# Fitting a nanobody to a cold shock domain protein

The starting design is a 113-residue nanobody with no settled position on its target, a cold shock domain-containing protein from Rhodococcus rhodochrous. All structures and binding outcomes here are computed, and none has been measured.

Target sequence: MTSRGVVRFWRREDGWGAIDCVQTPGGCWVHFSEVEIDGFRALDPGQEVDFEWQKPTGRVEGFAFMATQVRPVRAEHDR

Starting nanobody: DVQLQASGGGSVQAGGSLRLSCVASQNLSSSWLMGWYRQVPGSQRERVALIDDSGTLYAGSVEGRFTISRDNAKNSIYLQMNNLKPEDSAVYYCRASYRRAYWGQGTQVTVSS

The two are predicted to dock like this:
Amino acid sequence: MTSRGVVRFWRREDGWGAIDCVQTPGGCWVHFSEVEIDGFRALDPGQEVDFEWQKPTGRVEGFAFMATQVRPVRAEHDR
Amino acid sequence: DVQLQASGGGSVQAGGSLRLSCVASQNLSSSWLMGWYRQVPGSQRERVALIDDSGTLYAGSVEGRFTISRDNAKNSIYLQMNNLKPEDSAVYYCRASYRRAYWGQGTQVTVSS
Repeated sequence: MTSRGVVRFWRREDGWGAIDCVQTPGGCWVHFSEVEIDGFRALDPGQEVDFEWQKPTGRVEGFAFMATQVRPVRAEHDR
Repeated sequence: DVQLQASGGGSVQAGGSLRLSCVASQNLSSSWLMGWYRQVPGSQRERVALIDDSGTLYAGSVEGRFTISRDNAKNSIYLQMNNLKPEDSAVYYCRASYRRAYWGQGTQVTVSS
């Protein structure tokens, strides 16, 4: 399912973080390998993203949802 | 659990080169974040270089002189260190992370002026 969310935090040294989205209550775990950008894959807190998600069996770092195909959203005022 | 073995440290004169190696005990997919860190006694461990499946990230103090690389067939990452300076002297550690982090044993690098 494609959703829009906001990055809650990103752990650069671990390569993962979380996305907040109303469709993934409690937050959605995201691994750098699912981040679709050129160069080093990282996100920033407060960044808007479009993403897919799954609800696998079990939890990752306490999250019930796992993000896939995470894509940064360009702001209307972005240069 | 993942075991990491770092090697390739040694003593060199300033301006010299060294290549560090880190071998993982099992095949690590491209989904693992790998990196090198270094520590001088009495200081905090600092990030030197990171590599993921799409790019690299370097500390400013080593950019242009150090190159991190990855060989998935050998379960290894490397740190090519060129134009070494006495300030690069430290114990170097490799790190691998997917959900949690694993650290290798350190390898000493000593650069003489």

Residues are numbered sequentially along each chain, not by an antibody scheme. Each step edits the working design, the best nanobody so far, and is compared with it. CDR1, CDR2 and CDR3 are the nanobody's binding loops.

## CDR2 and CDR3

Step 1 removes a negative charge from CDR2 and an aromatic ring from CDR3, neither with a known partner. On a budget that covers only improvements, does D52N/Y98G qualify?

Prediction: It doesn't; binding goes down. No reliable pose emerges. Glycine may loosen CDR3, making it costlier to hold in a binding shape.

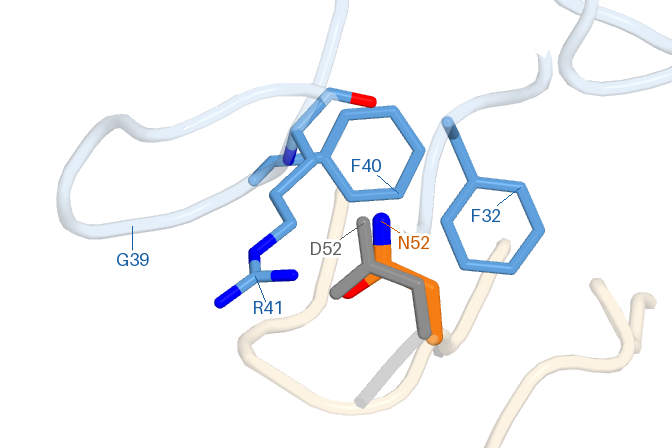
D52N beside target F32, G39, F40 and R41, with the old side chain gray, the new one orange and target residues blue. Only one of the repeated predictions is pictured each time, with dashes for its possible hydrogen bonds; only those that persist from model to model count as bonds in the text.

Step 2 lengthens a CDR2 acid and swaps a small CDR3 serine for arginine, with no established contacts at stake. Is D53E/S97R bad news for binding?

Prediction: Yes, binding suffers. The placement stays uncertain. Arginine could be too bulky here, though its effect cannot be separated from the glutamate's.

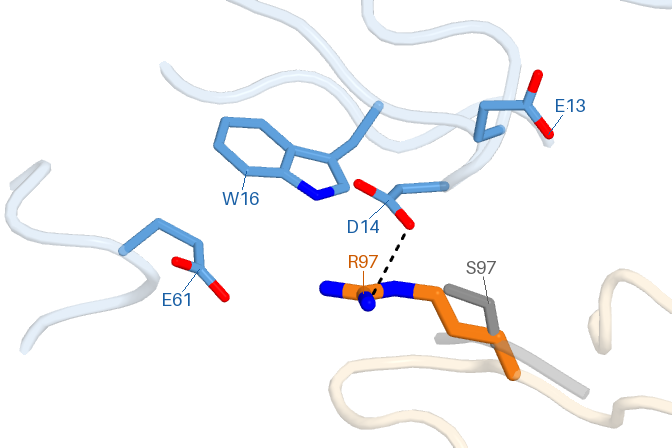
S97R with target E13, D14, W16 and E61.

Step 3 gives a CDR2 glycine a hydrophobic side chain and trades the CDR3 tyrosine for a positive charge. Is binding tighter or looser after G55L/Y98R?

Prediction: Looser. There are no trustworthy contacts to compare. Glycine allows backbone turns that leucine resists, so CDR2 may be strained.

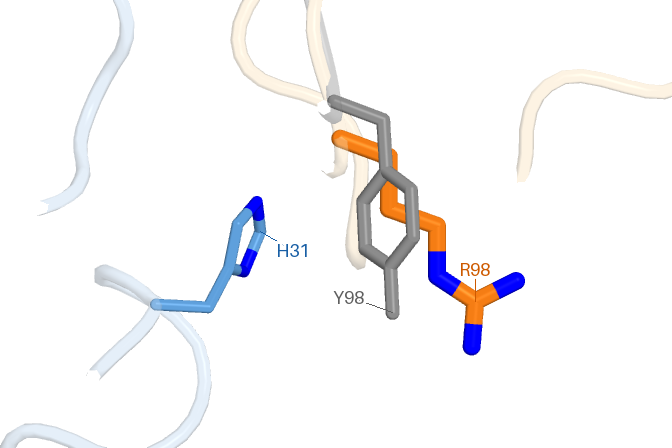
Y98R next to target H31.

Step 4 adds an acid to CDR2 and replaces the same tyrosine with polar, flexible glutamine. What is the verdict on S54E/Y98Q?

Prediction: Unfavorable, with weaker binding. The nanobody still has no definite seat. One possibility is that another acid beside its own D52 and D53 concentrates too much negative charge.

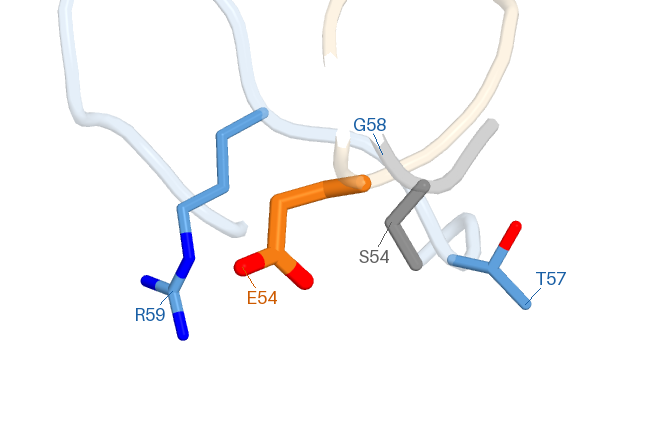
S54E near target T57, G58 and R59, with the old binder laid onto the new pose.

## Across the three loops

Step 5 shrinks two hydrophobic CDR1 residues, while CDR2 trades an aspartate for a ring and a leucine for its isomer. None has a known contact. Does W32V/L33A/D52F/L57I leave affinity intact?

Prediction: No, affinity drops. Trimming CDR1 may remove useful nonpolar surface, but the modelled complex is too uncertain to confirm that.

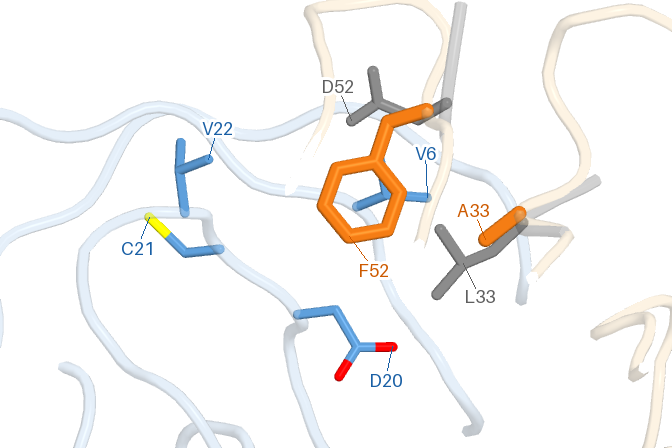
D52F and L33A near target V6, D20, C21 and V22, with the old binder overlaid on the new pose.

Step 6 puts tryptophan in CDR1, neutralizes a CDR2 acid and effectively moves a CDR3 arginine two places along. If only stronger binders earn a place, does L33W/D52N/R95L/S97R get one?

Prediction: It doesn't; binding falls. No dependable interface appears. Tryptophan and arginine both need more room than the residues they replace, so crowding is plausible.

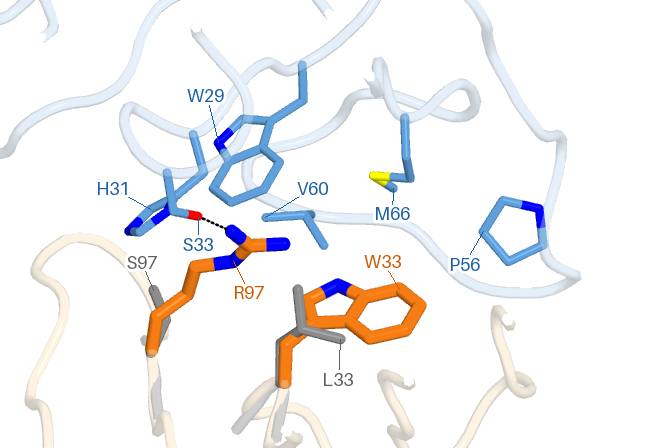
L33W and S97R with target residues including W29, H31 and V60, the old binder superimposed on the new pose.

Step 7 places phenylalanine in both CDR2 and CDR3, enlarging a leucine and stripping the tyrosine of its hydroxyl. Does L50F/Y98F spell trouble for binding?

Prediction: Yes, binding weakens. These are fairly conservative swaps, and with the pose unresolved before and after, contacts cannot explain the loss.

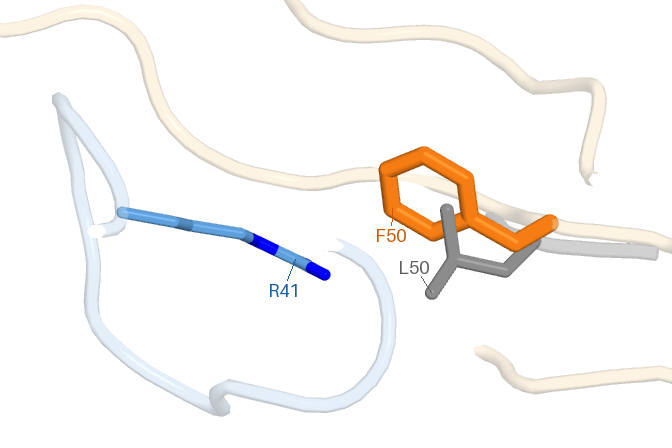
L50F beside target R41, with the old binder laid onto the new pose.

Step 8 turns a CDR1 serine into an acid and again replaces the CDR2 glycine with leucine. Does S30D/G55L tighten or loosen binding?

Prediction: It loosens it. Neither version docks convincingly. A second loss involving G55L fits the idea that the loop needs glycine, although the edit is never tested alone.

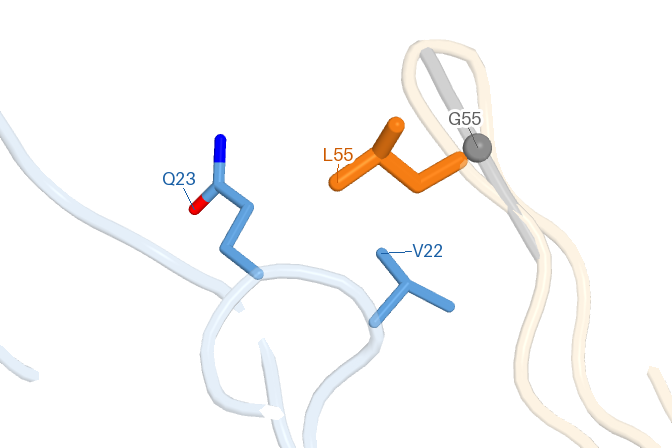
G55L near target V22 and Q23, with the old binder overlaid on the new pose.

Step 9 replaces two CDR3 arginines, whose partners are unknown, with a neutral amide and an acid. How does R95Q/R99D fare?

Prediction: Unfavorably; binding declines. The pose remains doubtful. The loop's swing toward negative charge may suit this acid-rich target poorly.

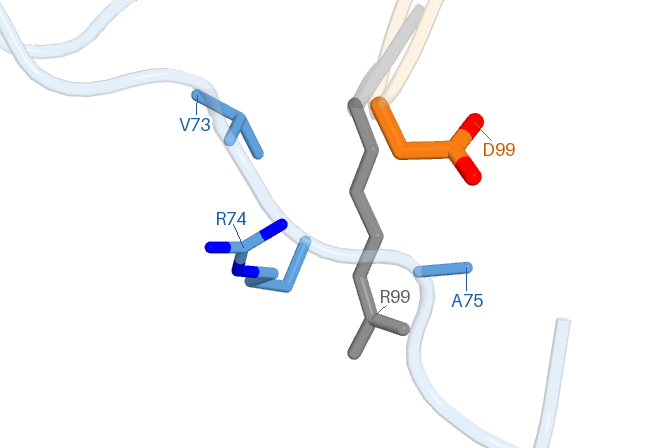
R99D near target V73, R74 and A75, with the old binder superimposed on the new pose.

Step 10 brings flexible methionine to CDR1, a branched side chain and an acid to CDR2, and tyrosine in place of a CDR3 arginine. Is affinity preserved after L33M/G55I/L57D/R95Y?

Prediction: No, it drops. Shape and charge change together across the loops, and without a credible pose no single edit can be blamed.

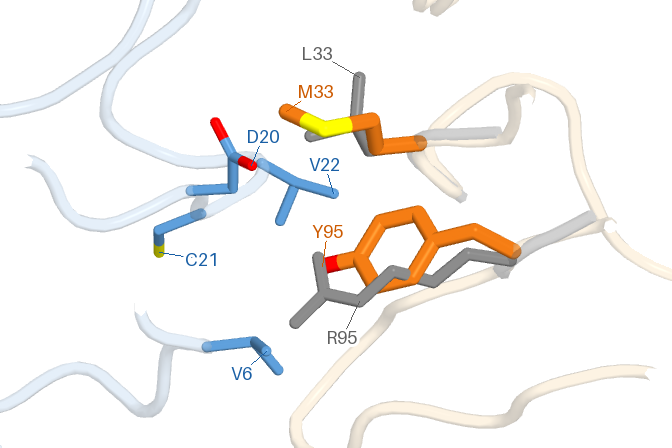
L33M and R95Y near target V6, D20, C21 and V22, with the old binder laid onto the new pose.

Step 11 puts a polar ring in CDR1, makes CDR2 greasier and swaps the CDR3 tyrosine for leucine. Is L33H/D52I/G55F/Y98L worth funding as an improvement?

Prediction: It isn't; binding goes down. Contacts remain undefined. Hydrophobic side chains generally help when they meet a matching surface, and these may find none.

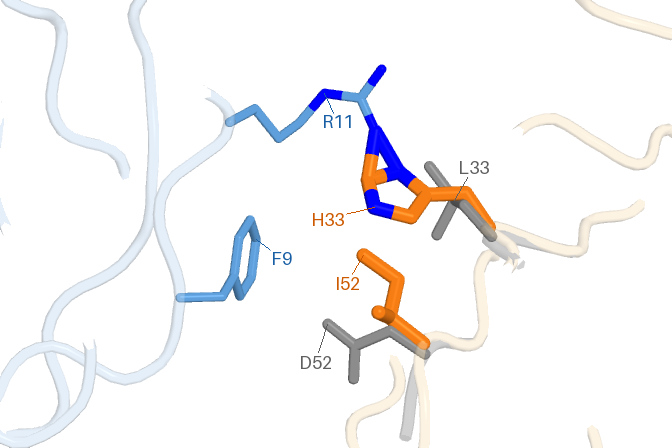
L33H and D52I beside target F9 and R11, with the old binder overlaid on the new pose.

Step 12 stays within CDR3, replacing neighboring tyrosine and arginine residues with glycine and phenylalanine. Is Y98G/R99F bad news?

Prediction: Yes, binding suffers. No clear binding site emerges. A ring one position along may not make up for the lost charge and added flexibility.

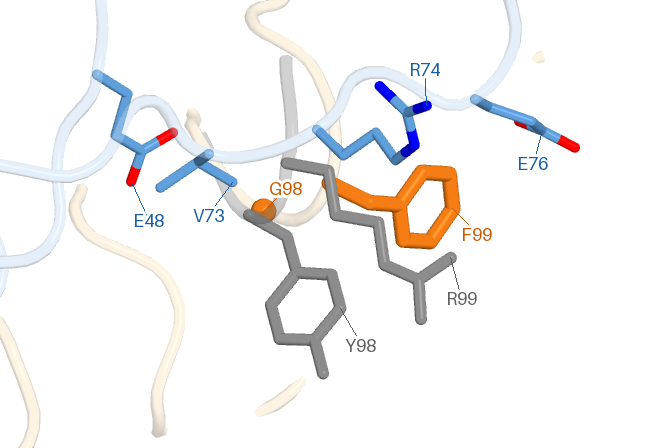
R99F and Y98G near target E48, V73, R74 and E76, with the old binder superimposed on the new pose.

## CDR1 and CDR2

Step 13 adds lysine and changes a leucine's branching in CDR1, while CDR2 gains a tyrosine and loses a methyl group. The old residues have no assignable contacts. Tighter or looser after S30K/L33I/S54Y/T56S?

Prediction: Tighter. This becomes the working design, and it has a well-defined pose. Binder I33 nestles against target E13, D14, G15, F32 and F40. Binder Y54 lies against target F32, G39 and R41, and hydrogen-bonds to that arginine. The nanobody's S56 only grazes target F40, and its K30 has no consistent partner.

I33 and Y54 are the likeliest contributors, since a branched hydrocarbon and an aromatic ring suit the target's phenylalanines. The four edits arrive together, however, so the credit stays shared.

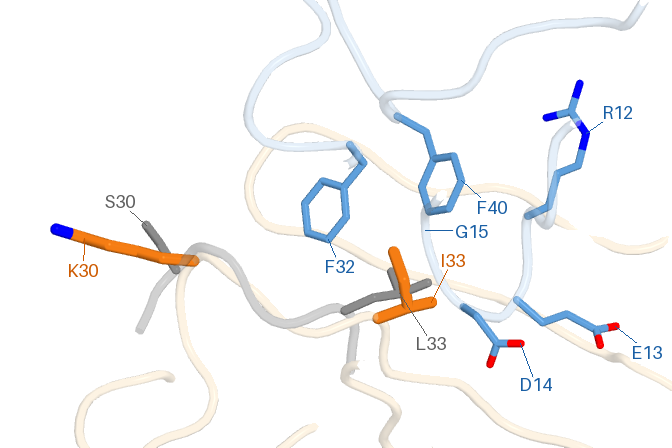
L33I and S30K with target R12, E13, D14, G15, F32 and F40.

Step 14 edits two CDR1 neighbors. Binder S31 brushes target H31 and F32, while binder W32 just reaches target F32. What is the verdict on S31D/W32F?

Prediction: Favorable; binding improves, and both edits are kept. Binder D31 now rests on target H31 and forms a backbone hydrogen bond with it. The new phenylalanine touches target F32 as lightly as the tryptophan did. Because the bond involves backbone, the gain may reflect a better-seated loop more than the added charge.

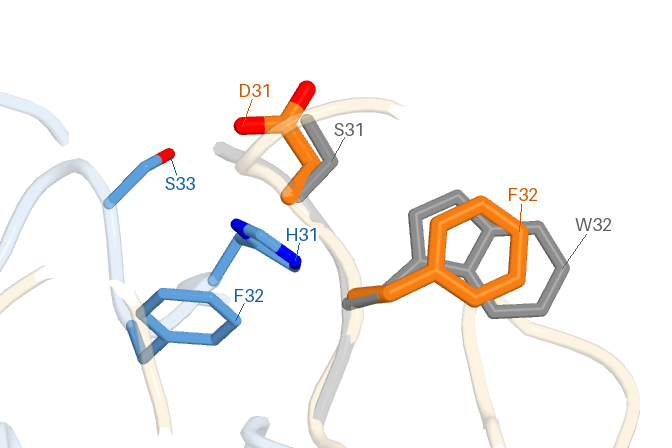
S31D and W32F beside target H31, F32 and S33.

## The loops and their flanks

Step 15 makes CDR2's L57, which leans on target F40, small and polar. It also puts an acid at CDR3's A101, which has no lasting target contact. Does L57S/A101E leave affinity unchanged?

Prediction: No, affinity actually increases, and both edits join the working design. Binder S57 keeps the contact with target F40 and adds a hydrogen bond to target R12, while binder E101 finds no steady partner.

In the nanobody's framework, Y37 gains a hydrogen bond to target E13, and R47 comes close to the similarly charged target R12. The new bonds may outweigh that repulsion.

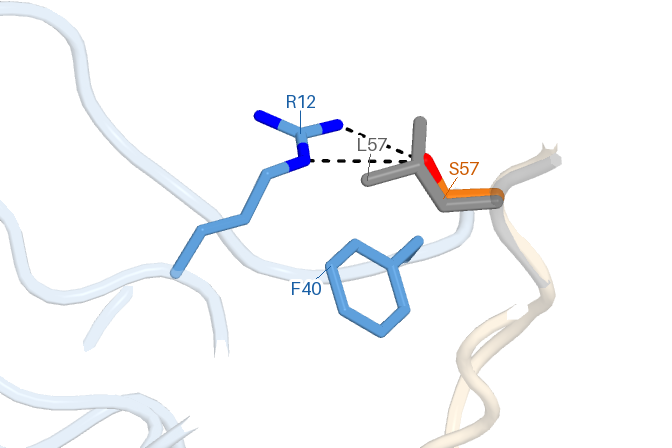
L57S with target R12 and F40.

Step 16 replaces a CDR2 aspartate and tyrosine, neither in steady contact with the target, with isoleucine and proline. With room only for improvements, does D53I/Y58P make the cut?

Prediction: It does; binding goes up, and the pair carries forward. Neither new residue holds on to the target, so contacts don't explain the gain. Proline's rigidity or the removal of a charge might favor the loop's bound shape.

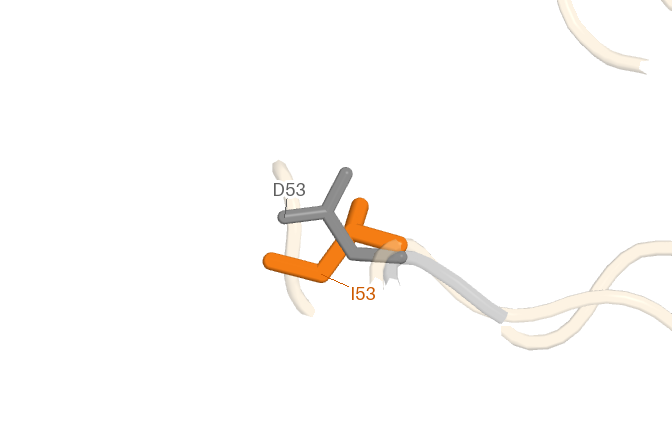
D53I, with no target residue close enough to be drawn.

Step 17 changes CDR2's L50, which sits against target R12, E13 and F40, and CDR3's S97, which hydrogen-bonds to target D14. Is L50R/S97N bad news for binding?

Prediction: Yes, binding suffers severely, and the edits are dropped. The nanobody no longer has a reliable pose. Arginine would put a long, charged side chain beside target R12 and F40, while asparagine may not reproduce serine's hydrogen-bond geometry. Either could disrupt the fit.

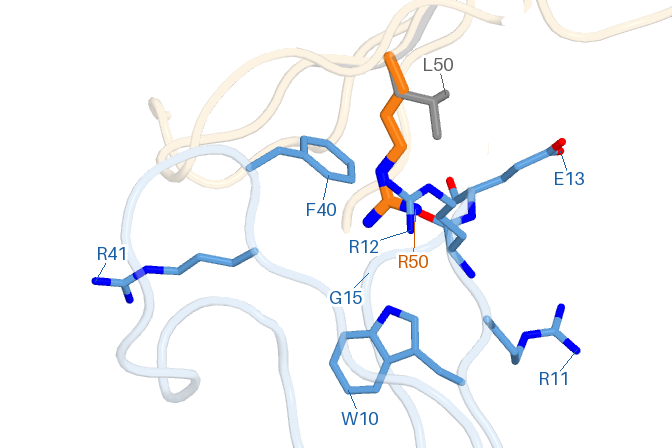
L50R among target residues including R12, E13, F40 and R41, with the variant laid onto the earlier design's pose.

Step 18 lengthens CDR1's D31 by one carbon and replaces CDR3's Y98 with isoleucine. Both old residues press against target H31, the aspartate also making its backbone hydrogen bond. Tighter or looser after D31E/Y98I?

Prediction: Much looser, so the working design stands. The variant loses its defined position. Glutamate preserves charge but changes reach, and isoleucine lacks a flat ring, so the pair probably spoils the fit around the target's histidine.

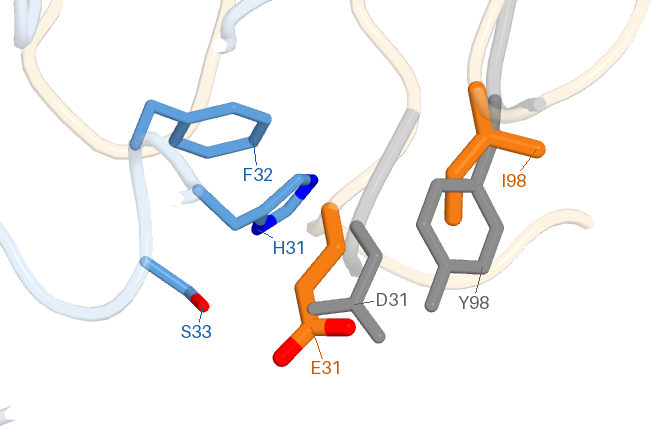
D31E and Y98I beside target H31, F32 and S33, with the variant laid onto the earlier design's pose.

## The whole interface

The best design is the one from step 16, carrying S30K/S31D/W32F/L33I/D53I/S54Y/T56S/L57S/Y58P/A101E. Its predicted binding is far better than the start's, and its interface is modelled with confidence.

Final nanobody: DVQLQASGGGSVQAGGSLRLSCVASQNLSKDFIMGWYRQVPGSQRERVALIDIYGSSPAGSVEGRFTISRDNAKNSIYLQMNNLKPEDSAVYYCRASYRREYWGQGTQVTVSS

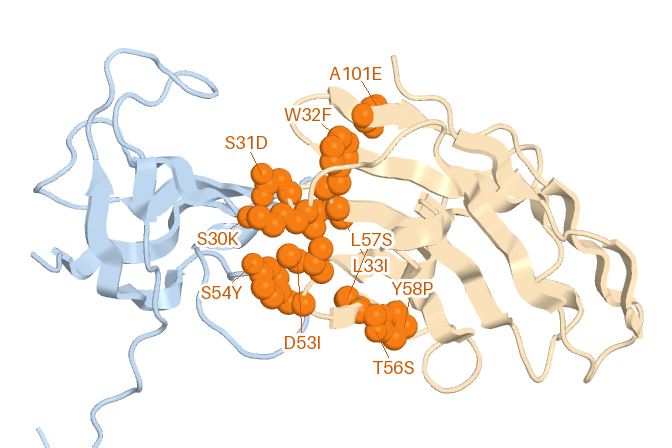
The final complex, with the target pale blue, the binder pale orange and side chains that differ from the start as orange spheres.

The predictions favor a binder that covers target F32 and F40 with compact hydrophobic side chains and an aromatic ring. Binder I33, L50 and Y54 supply these. Target R41 anchors the same patch, hydrogen-bonding to binder Y54 and, through its backbone, to binder D52.

The target's charged R12 to D14 loop appears to want well-placed polar partners. Binder S57, Y37 and S97 hydrogen-bond to target R12, E13 and D14 respectively. Binder R95 forms a salt bridge with target D14 and a hydrogen bond to the backbone of target E13. Elsewhere, the binder's short D31 and aromatic Y98 meet target H31, and its long R99 rests on target V60.

On the nanobody, the predictions argue against extra bulk or charge at positions 50 and 97, and against replacing D52, G55, R95, Y98 or R99. Every variant that does so fares worse, though always with several edits at once and mostly before a pose is established. The favored pattern is snug packing on the target's rings, small hydroxyl side chains along its charged loop, and an arginine facing its acids.